Side-chain replacements in a minibinder against FabZ

The target was the 3-hydroxyacyl-[acyl-carrier-protein] dehydratase FabZ from Thiobacillus denitrificans: MDIEQVMQYLPHRYPFLLVDKVTELELGKRITAVKNVTINEPFFNGHFPGAPVMPGVLILEAMAQAAGILSFKTKNYSPEQIGIIYFAGIDGARFKKPVKPGDQLVLKAEIVREVRGIWKYTGRAEVDGALVAEAELMATLRDKP

The starting design was a 91-residue minibinder: SNLERAEKEDFDAFFDILVELQPKADKAGVIENIQMLKDKDGRAVFLVEAQYGGRRVVYLLTLDRFKEMKEKVMAAKSPDEVWGVFEEFAQ

Predicted complex (target, then binder):
């Protein structure tokens, strides 16, 4: 999936869209997506002057966006049917390495459970094959006007 | 590790509550959004936002209060009673 397809499955836009493309997608199971982290990211203005490091909460948000695409695609939603995804919780978040401008963040999510539109995933983020973050994620998919 | 285990138990309990609560609220026409957050001491708190018939409530619950609310919602017999429970816990 390229960025134009990603934008059909996520409502997020600049500066909150944190998925550039999807490189692998197994429906009902897992997704691999990419965020290229550049010096031009707006969050580097405040985090931190002279020492740019991607905020951990935004790494988690990027993983959650990848998980959302997996769920919408797994449910076979058309772009017109994309409902609201609410990120209900995050558990066991761990940050192993800082993420800096120039890094390609590889975002992986796997479905653990889905029951009645409540989704639980494992999420991982990697740079150069090394784990930089992991968490369990929970989201709700709602059919809303 | 004991903290990690307790946090996982809260997260799993939250999942189980939502699985039951969300369909009941949806059938009643109560639009709800509930998030698990952590307070300054690392304890789970639940931000509840709910809407019904142009009315809206927003409040925080402990896990014990959230479990209590869930039990009352599941026992409610009408849409107005379901909303009444969300409204009761907003006090």
């Amino acid at each position: 999936m390229d960025i134009e397809q990603v934008m059909q499955y996520l409502p997020h836009r600049y500066p909150f869209l944190l998925v550039d493309k999807v490189t692998e997608l197994e429906l009902g199971k897992r997704i691999t997506a990419v965020k290229n982290v550049t010096i031009n990211e707006p969050f580097f203005n405040g985090h931190f002057p002279g020492a740019p490091v991607m905020p951990g909460v935004l790494i988690l948000e990027a993983m959650a966006q990848a998980a959302g695409i997996l769920s919408f695609k797994t449910k076979n939603y058309s772009p017109e049917q994309i409902g609201i995804i609410y990120f209900a919780g995050i558990d066991g978040a761990r940050f192993k390495k800082p993420v800096k401008p120039g890094d390609q963040l590889v975002l992986k999510a796997e479905i653990v459970r889905e029951v009645r539109g409540i989704w639980k995933y494992t999420g991982r983020a990697e740079v150069d094959g090394a784990l930089v973050a992991e968490a369990e994620l929970m989201a709700t998919l709602r059919d809303k006007p | 590790s004991n903290l990690e285990r307790a946090e996982k138990e809260d997260f799993d309990a939250f999942f189980d509550i939502l699985v039951e609560l969300q369909p009941k609220a949806d059938k009643a026409g109560v639009i709800e959004n509930i998030q698990m957050l952590k307070d300054k001491d690392g304890r789970a708190v639940f931000l509840v936002e709910a809407q019904y018939g142009g009315r809206r409530v927003v409040y925080l619950l402990t896990l014990d209060r959230f479990k209590e609310m869930k039990e009352k919602v599941m026992a409610a017999k009408s849409p107005d009673e379901v909303w009444g429970v969300f409204e009761e816990f907003a006090q």

The site lay mostly on the target's strands, where nonpolar A88, V115, I118 and M138 were accompanied by charged D91, R113, K120, E136 and R142. The binder laid its first helix across this surface and set its first strand alongside target A88. All structures and changes in binding described here were computed, and none was measured experimentally. Each design was made from, and compared with, the best one so far, called the template.

Design 1. E7D shortened a first-helix glutamate that sat near the like charge of target D91. With E7D installed, the binder was predicted to be about equivalent to the template. The aspartate also lay near D91, so any repulsion probably persisted, and the template was unchanged.

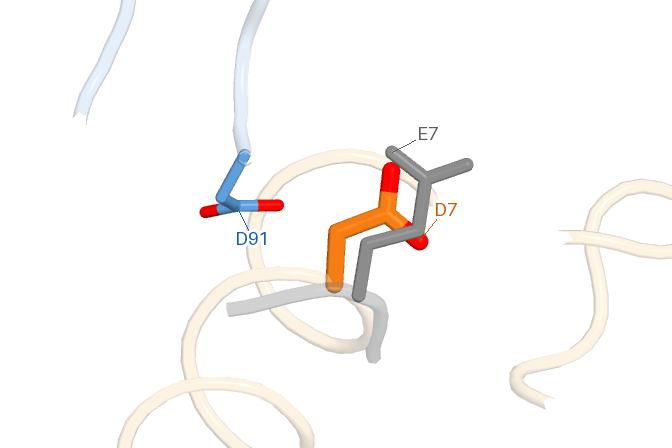
E7D beside target D91, with the old side chain in gray, the new one in orange and the target in blue. Dashes in these pictures mark polar contacts in a single prediction; the text follows the consensus of the predictions, so the two can differ.

Design 2. F14V replaced a first-helix ring that rested against target A88 and M138. Introduced into the binder, it gave a lower predicted affinity. The variant could not be placed reliably on the target, but a small, branched valine plausibly fell short of the surface that phenylalanine covered.

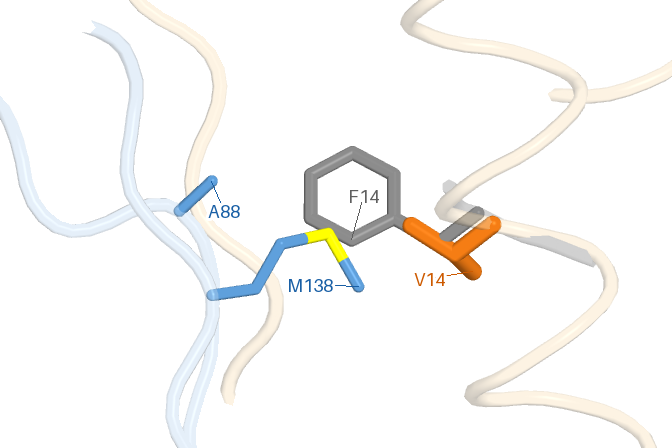
F14V with target A88 and M138.

Design 3. D26E lengthened a first-helix aspartate that formed a salt bridge with target R142. This replacement had essentially no effect on modelled binding. The glutamate made no lasting contact with the target, which suggested that the bridge contributed little. The template kept D26.

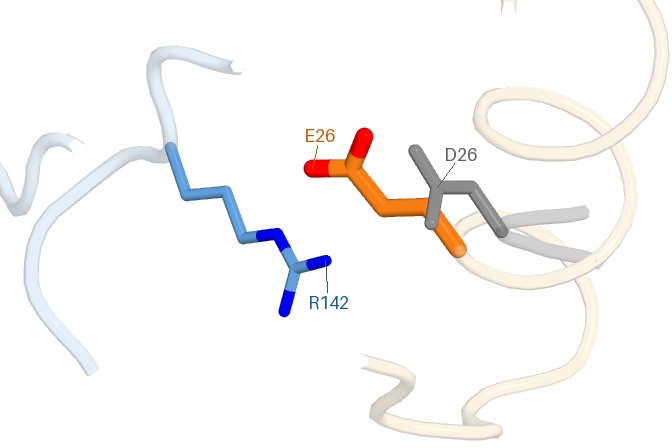
D26E with target R142.

Design 4. L18I exchanged a first-helix leucine, which lay against target I118, for its isomer. With L18I installed, the binder was predicted to be far inferior. No dependable bound structure emerged. Isoleucine branches closer to the backbone and suits helices less well, so shape may have mattered here as well as hydrophobicity.

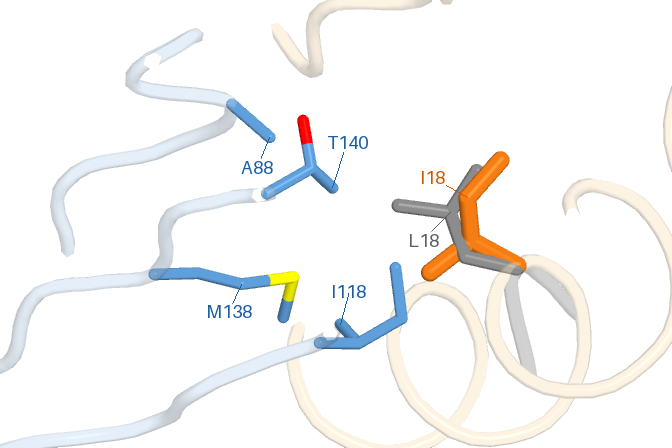
L18I with target A88, I118, M138 and T140.

Design 5. E7R/F14Y reversed the charge near target D91 and added a hydroxyl to the ring on target A88 and M138. Together they gave a computed affinity that was roughly conserved, and neither was retained. R7 only grazed D91, while Y14 preserved the packing and hydrogen-bonded to the A88 backbone. Binder K38 also gained a salt bridge with D91, yet these new polar contacts brought no evident net benefit.

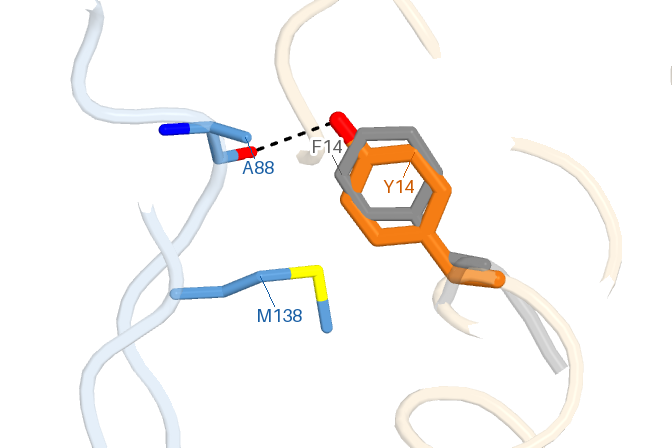
F14Y with target A88 and M138.

Design 6. E7H put histidine in place of the glutamate facing target D91. When introduced into the binder, it greatly improved predicted binding, and this design became the template. H7 both hydrogen-bonded to D91 and packed against it, and binder K8 now leaned on D91 too. Since arginine had brought no gain alongside F14Y, histidine's fit probably mattered beyond simply removing a negative charge.

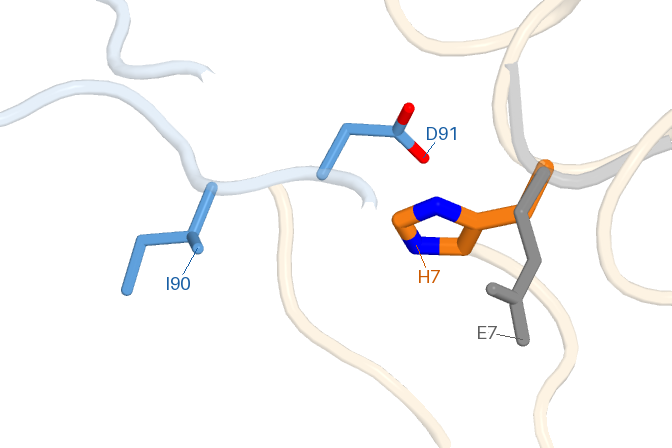
E7H with target I90 and D91.

Design 7. K8Y/F14W altered a first-helix lysine that touched target D91 and formed a salt bridge with target E136, and enlarged the ring on target A88 and M138. With both installed, the binder was expected to be much weaker. Y8 found no stable partner, while W14 lay on M138 and hydrogen-bonded to the A88 backbone. Either the lost lysine contacts or the bulk of tryptophan could have been responsible.

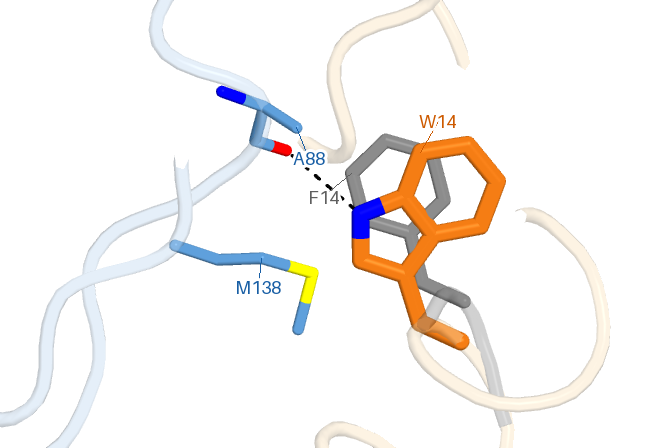
F14W with target A88 and M138.

Design 8. Q22I made a first-helix residue lying against target I118 nonpolar. Introduced into the binder, it gave an improved predicted affinity and joined H7 in the template. I22 settled against target T140 and R142, where the threonine methyl group and the arginine's hydrocarbon stem may have suited a hydrophobic neighbour.

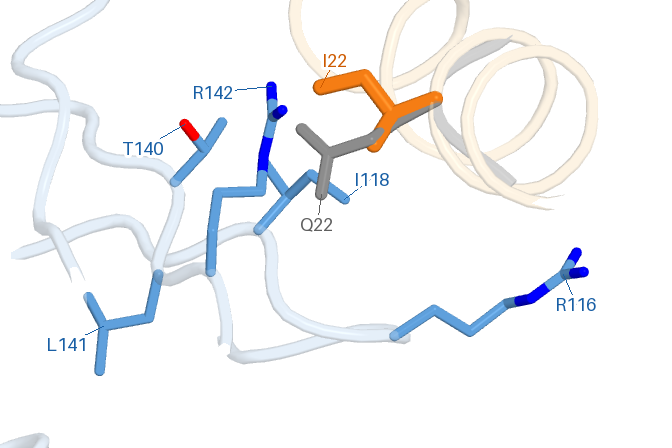
Q22I with target R116, I118, T140 and R142.

Design 9. F15M replaced a first-helix ring nestled among target R113, V115, I118, W119, K120 and M138. The replacement severely impaired modelled binding. The binder's position became uncertain, leaving no new contacts to interpret. A flexible methionine presumably could not fill this broad patch as a flat, rigid ring did.

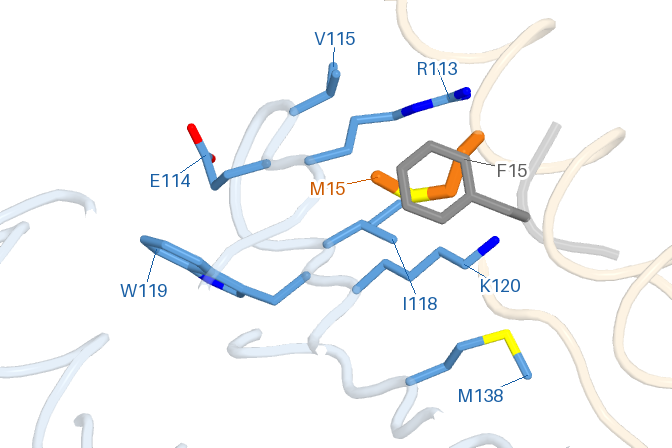
F15M with target R113, V115, I118, W119, K120 and M138.

Design 10. K8F removed the lysine that touched target D91 and paired with target E136, close to the like charge of target K120. With K8F installed, the binder was predicted to be far poorer. F8 merely brushed D91 and E136, although binder I22 gained contact with target I118 and binder K38 bridged to D91. Together with design 7, this suggested that the acidic neighbours favored lysine over an aromatic ring, despite K120.

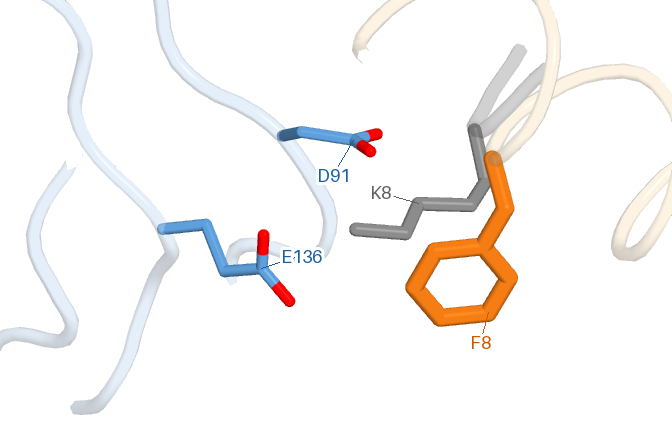
K8F with target D91 and E136.

Design 11. L3E/K72R changed residues in the first and second helices, neither in sustained contact with the target. The pair left computed affinity about the same and was not carried forward. Binder I22 picked up target I118, but both new side chains stayed out of the interface, which probably explained the tolerance.

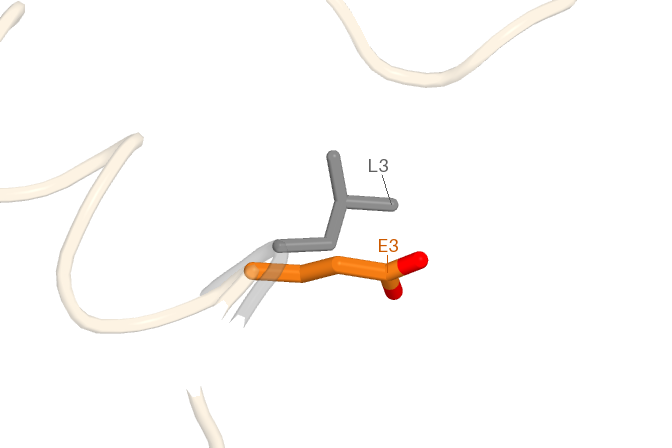
L3E, with no target residue near enough to be drawn.

Design 12. D10A/E32A removed two acids: first-helix D10 had no regular target partner, while first-strand E32 held target R142 through a salt bridge and a backbone hydrogen bond. The pair improved predicted binding, and both entered the template. A32 kept the backbone bond, binder N33 gained a hydrogen bond to R142, and binder V19 gained a backbone hydrogen bond to target R116. Binder I22 shifted from R142 to target I118. This resettling, or alanine's preference for helices at position 10, may have helped, but neither replacement was tested alone.

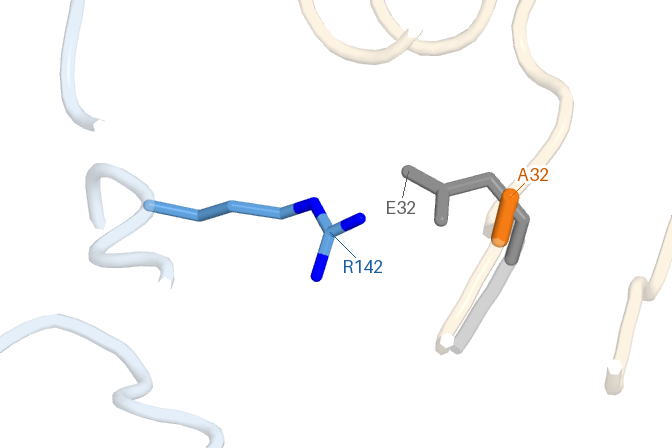
E32A with target R142.

Design 13. F14L/I22P replaced the ring on target A88 and M138 and the isoleucine on target I118. With both installed, the binder was computed to be markedly inferior. L14 kept the same partners, but P22 only skimmed target R142, and binder F15 lost contact with target W119. Proline lacks the amide hydrogen that a helix relies on and may have distorted this one, although the smaller leucine could also have contributed.

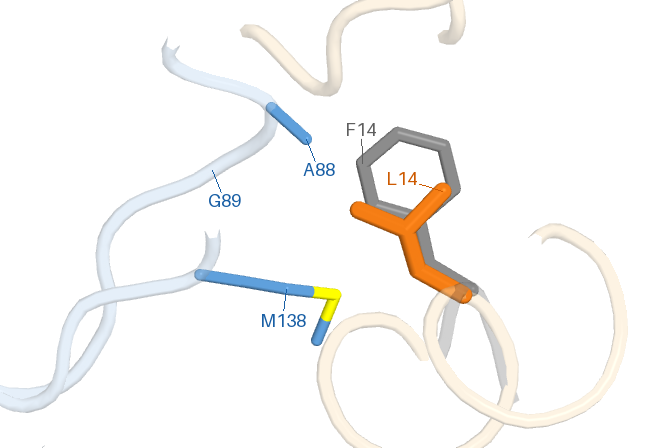
F14L with target A88, G89 and M138.

Design 14. H7L/F15I replaced the histidine bonded to target D91 and the ring seated around target V115, I118 and M138. Introduced together, they gave a severely compromised predicted affinity. No trustworthy arrangement of the complex was found. Leucine's side chain cannot hydrogen-bond and isoleucine lacks a broad aromatic face, so either loss might have been costly.

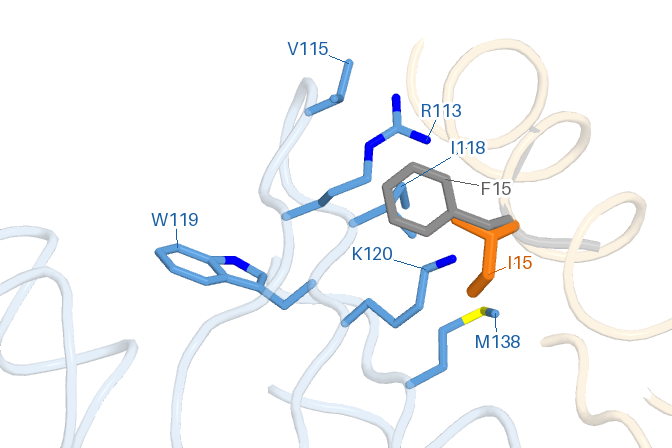
F15I, laid onto the template's pose, with target R113, V115, I118, W119, K120 and M138.

Design 15. L18F/I34V enlarged the leucine on target I118 and trimmed a first-strand residue that scarcely reached target A88. The pair greatly impaired modelled binding. F18 contacted target A88, I118 and T140, and V34 remained marginal, but binder F15 lost target W119 and binder I22 lost I118. The larger ring may have displaced its neighbours, though an effect of I34V could not be excluded.

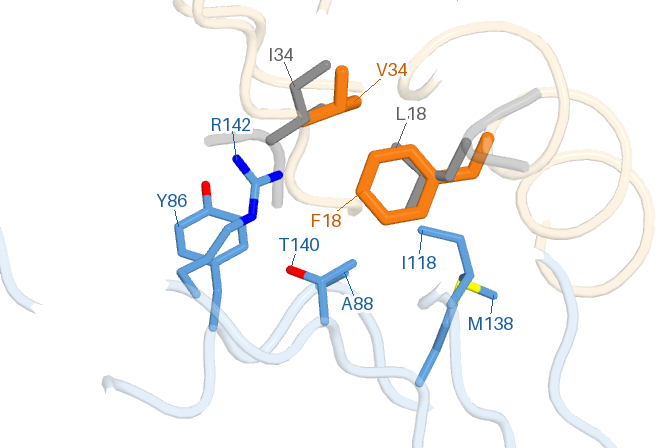
L18F/I34V with target Y86, A88, I118, M138, T140 and R142.

Design 16. H7R/I22E placed charges where histidine had bonded to target D91 and isoleucine had touched target I118. With these installed, the binder was predicted to be inferior. E22 lay against target I118 and T140 and formed a salt bridge with target R142, but binder D26 lost its own bridge there. R7 hardly met D91, and binder K8 no longer packed against it. The design may thus have merely traded salt bridges while loosening its hold on D91.

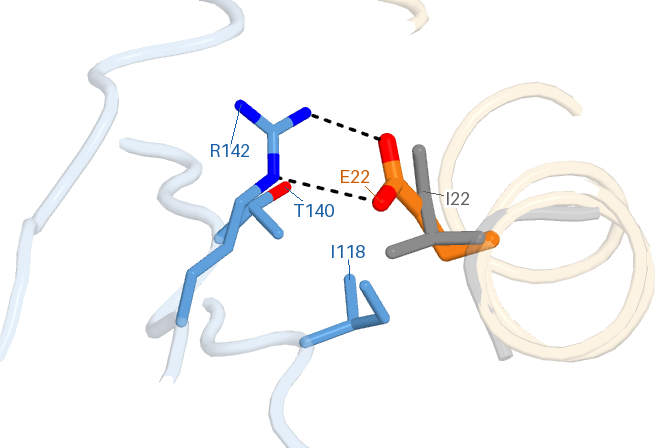
I22E with target I118, T140 and R142.

The best overall was design 12, which carried E7H/D10A/Q22I/E32A. Its interface was modelled with confidence, and it was predicted to bind far better than the start.

Its sequence was: SNLERAHKEAFDAFFDILVELIPKADKAGVIANIQMLKDKDGRAVFLVEAQYGGRRVVYLLTLDRFKEMKEKVMAAKSPDEVWGVFEEFAQ

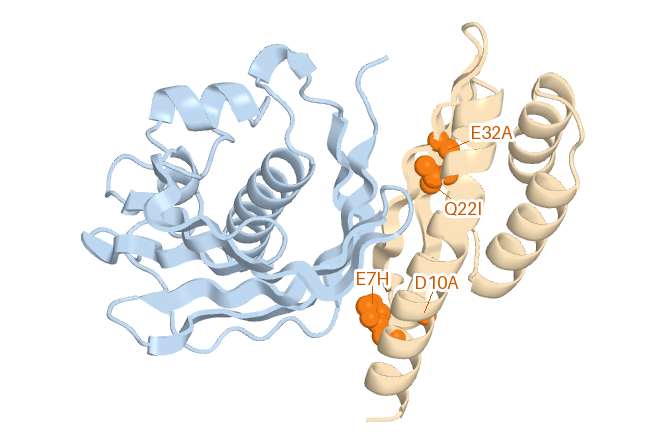
The final complex, with the target in pale blue, the binder in pale orange and the side chains that differ from the start as orange spheres.

Against this target, the predictions favored a hydrophobic helical face built from binder F11, F14, F15, L18, V19 and I22. Position 15 did best with phenylalanine and position 18 with leucine, since even conservative replacements were very costly. Position 14 appeared to suit a phenylalanine-sized ring, and position 22 preferred isoleucine to glutamine. F11 and V19 were never varied, so their roles rested on contacts alone.

Around that face, the predictions favored histidine at binder position 7 against target D91, and lysine at position 8 beside target D91 and E136. Alanines at positions 10 and 32 were favored as a pair. The binder's strand supplied hydrogen bonds from A32 and N33 to target R142, and from Q35 and M36 to the backbone of target F87 and A88, respectively. The changes to avoid were aromatics at position 8, smaller side chains at 14 or 15, reshaping at 18 and probably proline within the helix. An added salt bridge was no assurance of better predicted binding.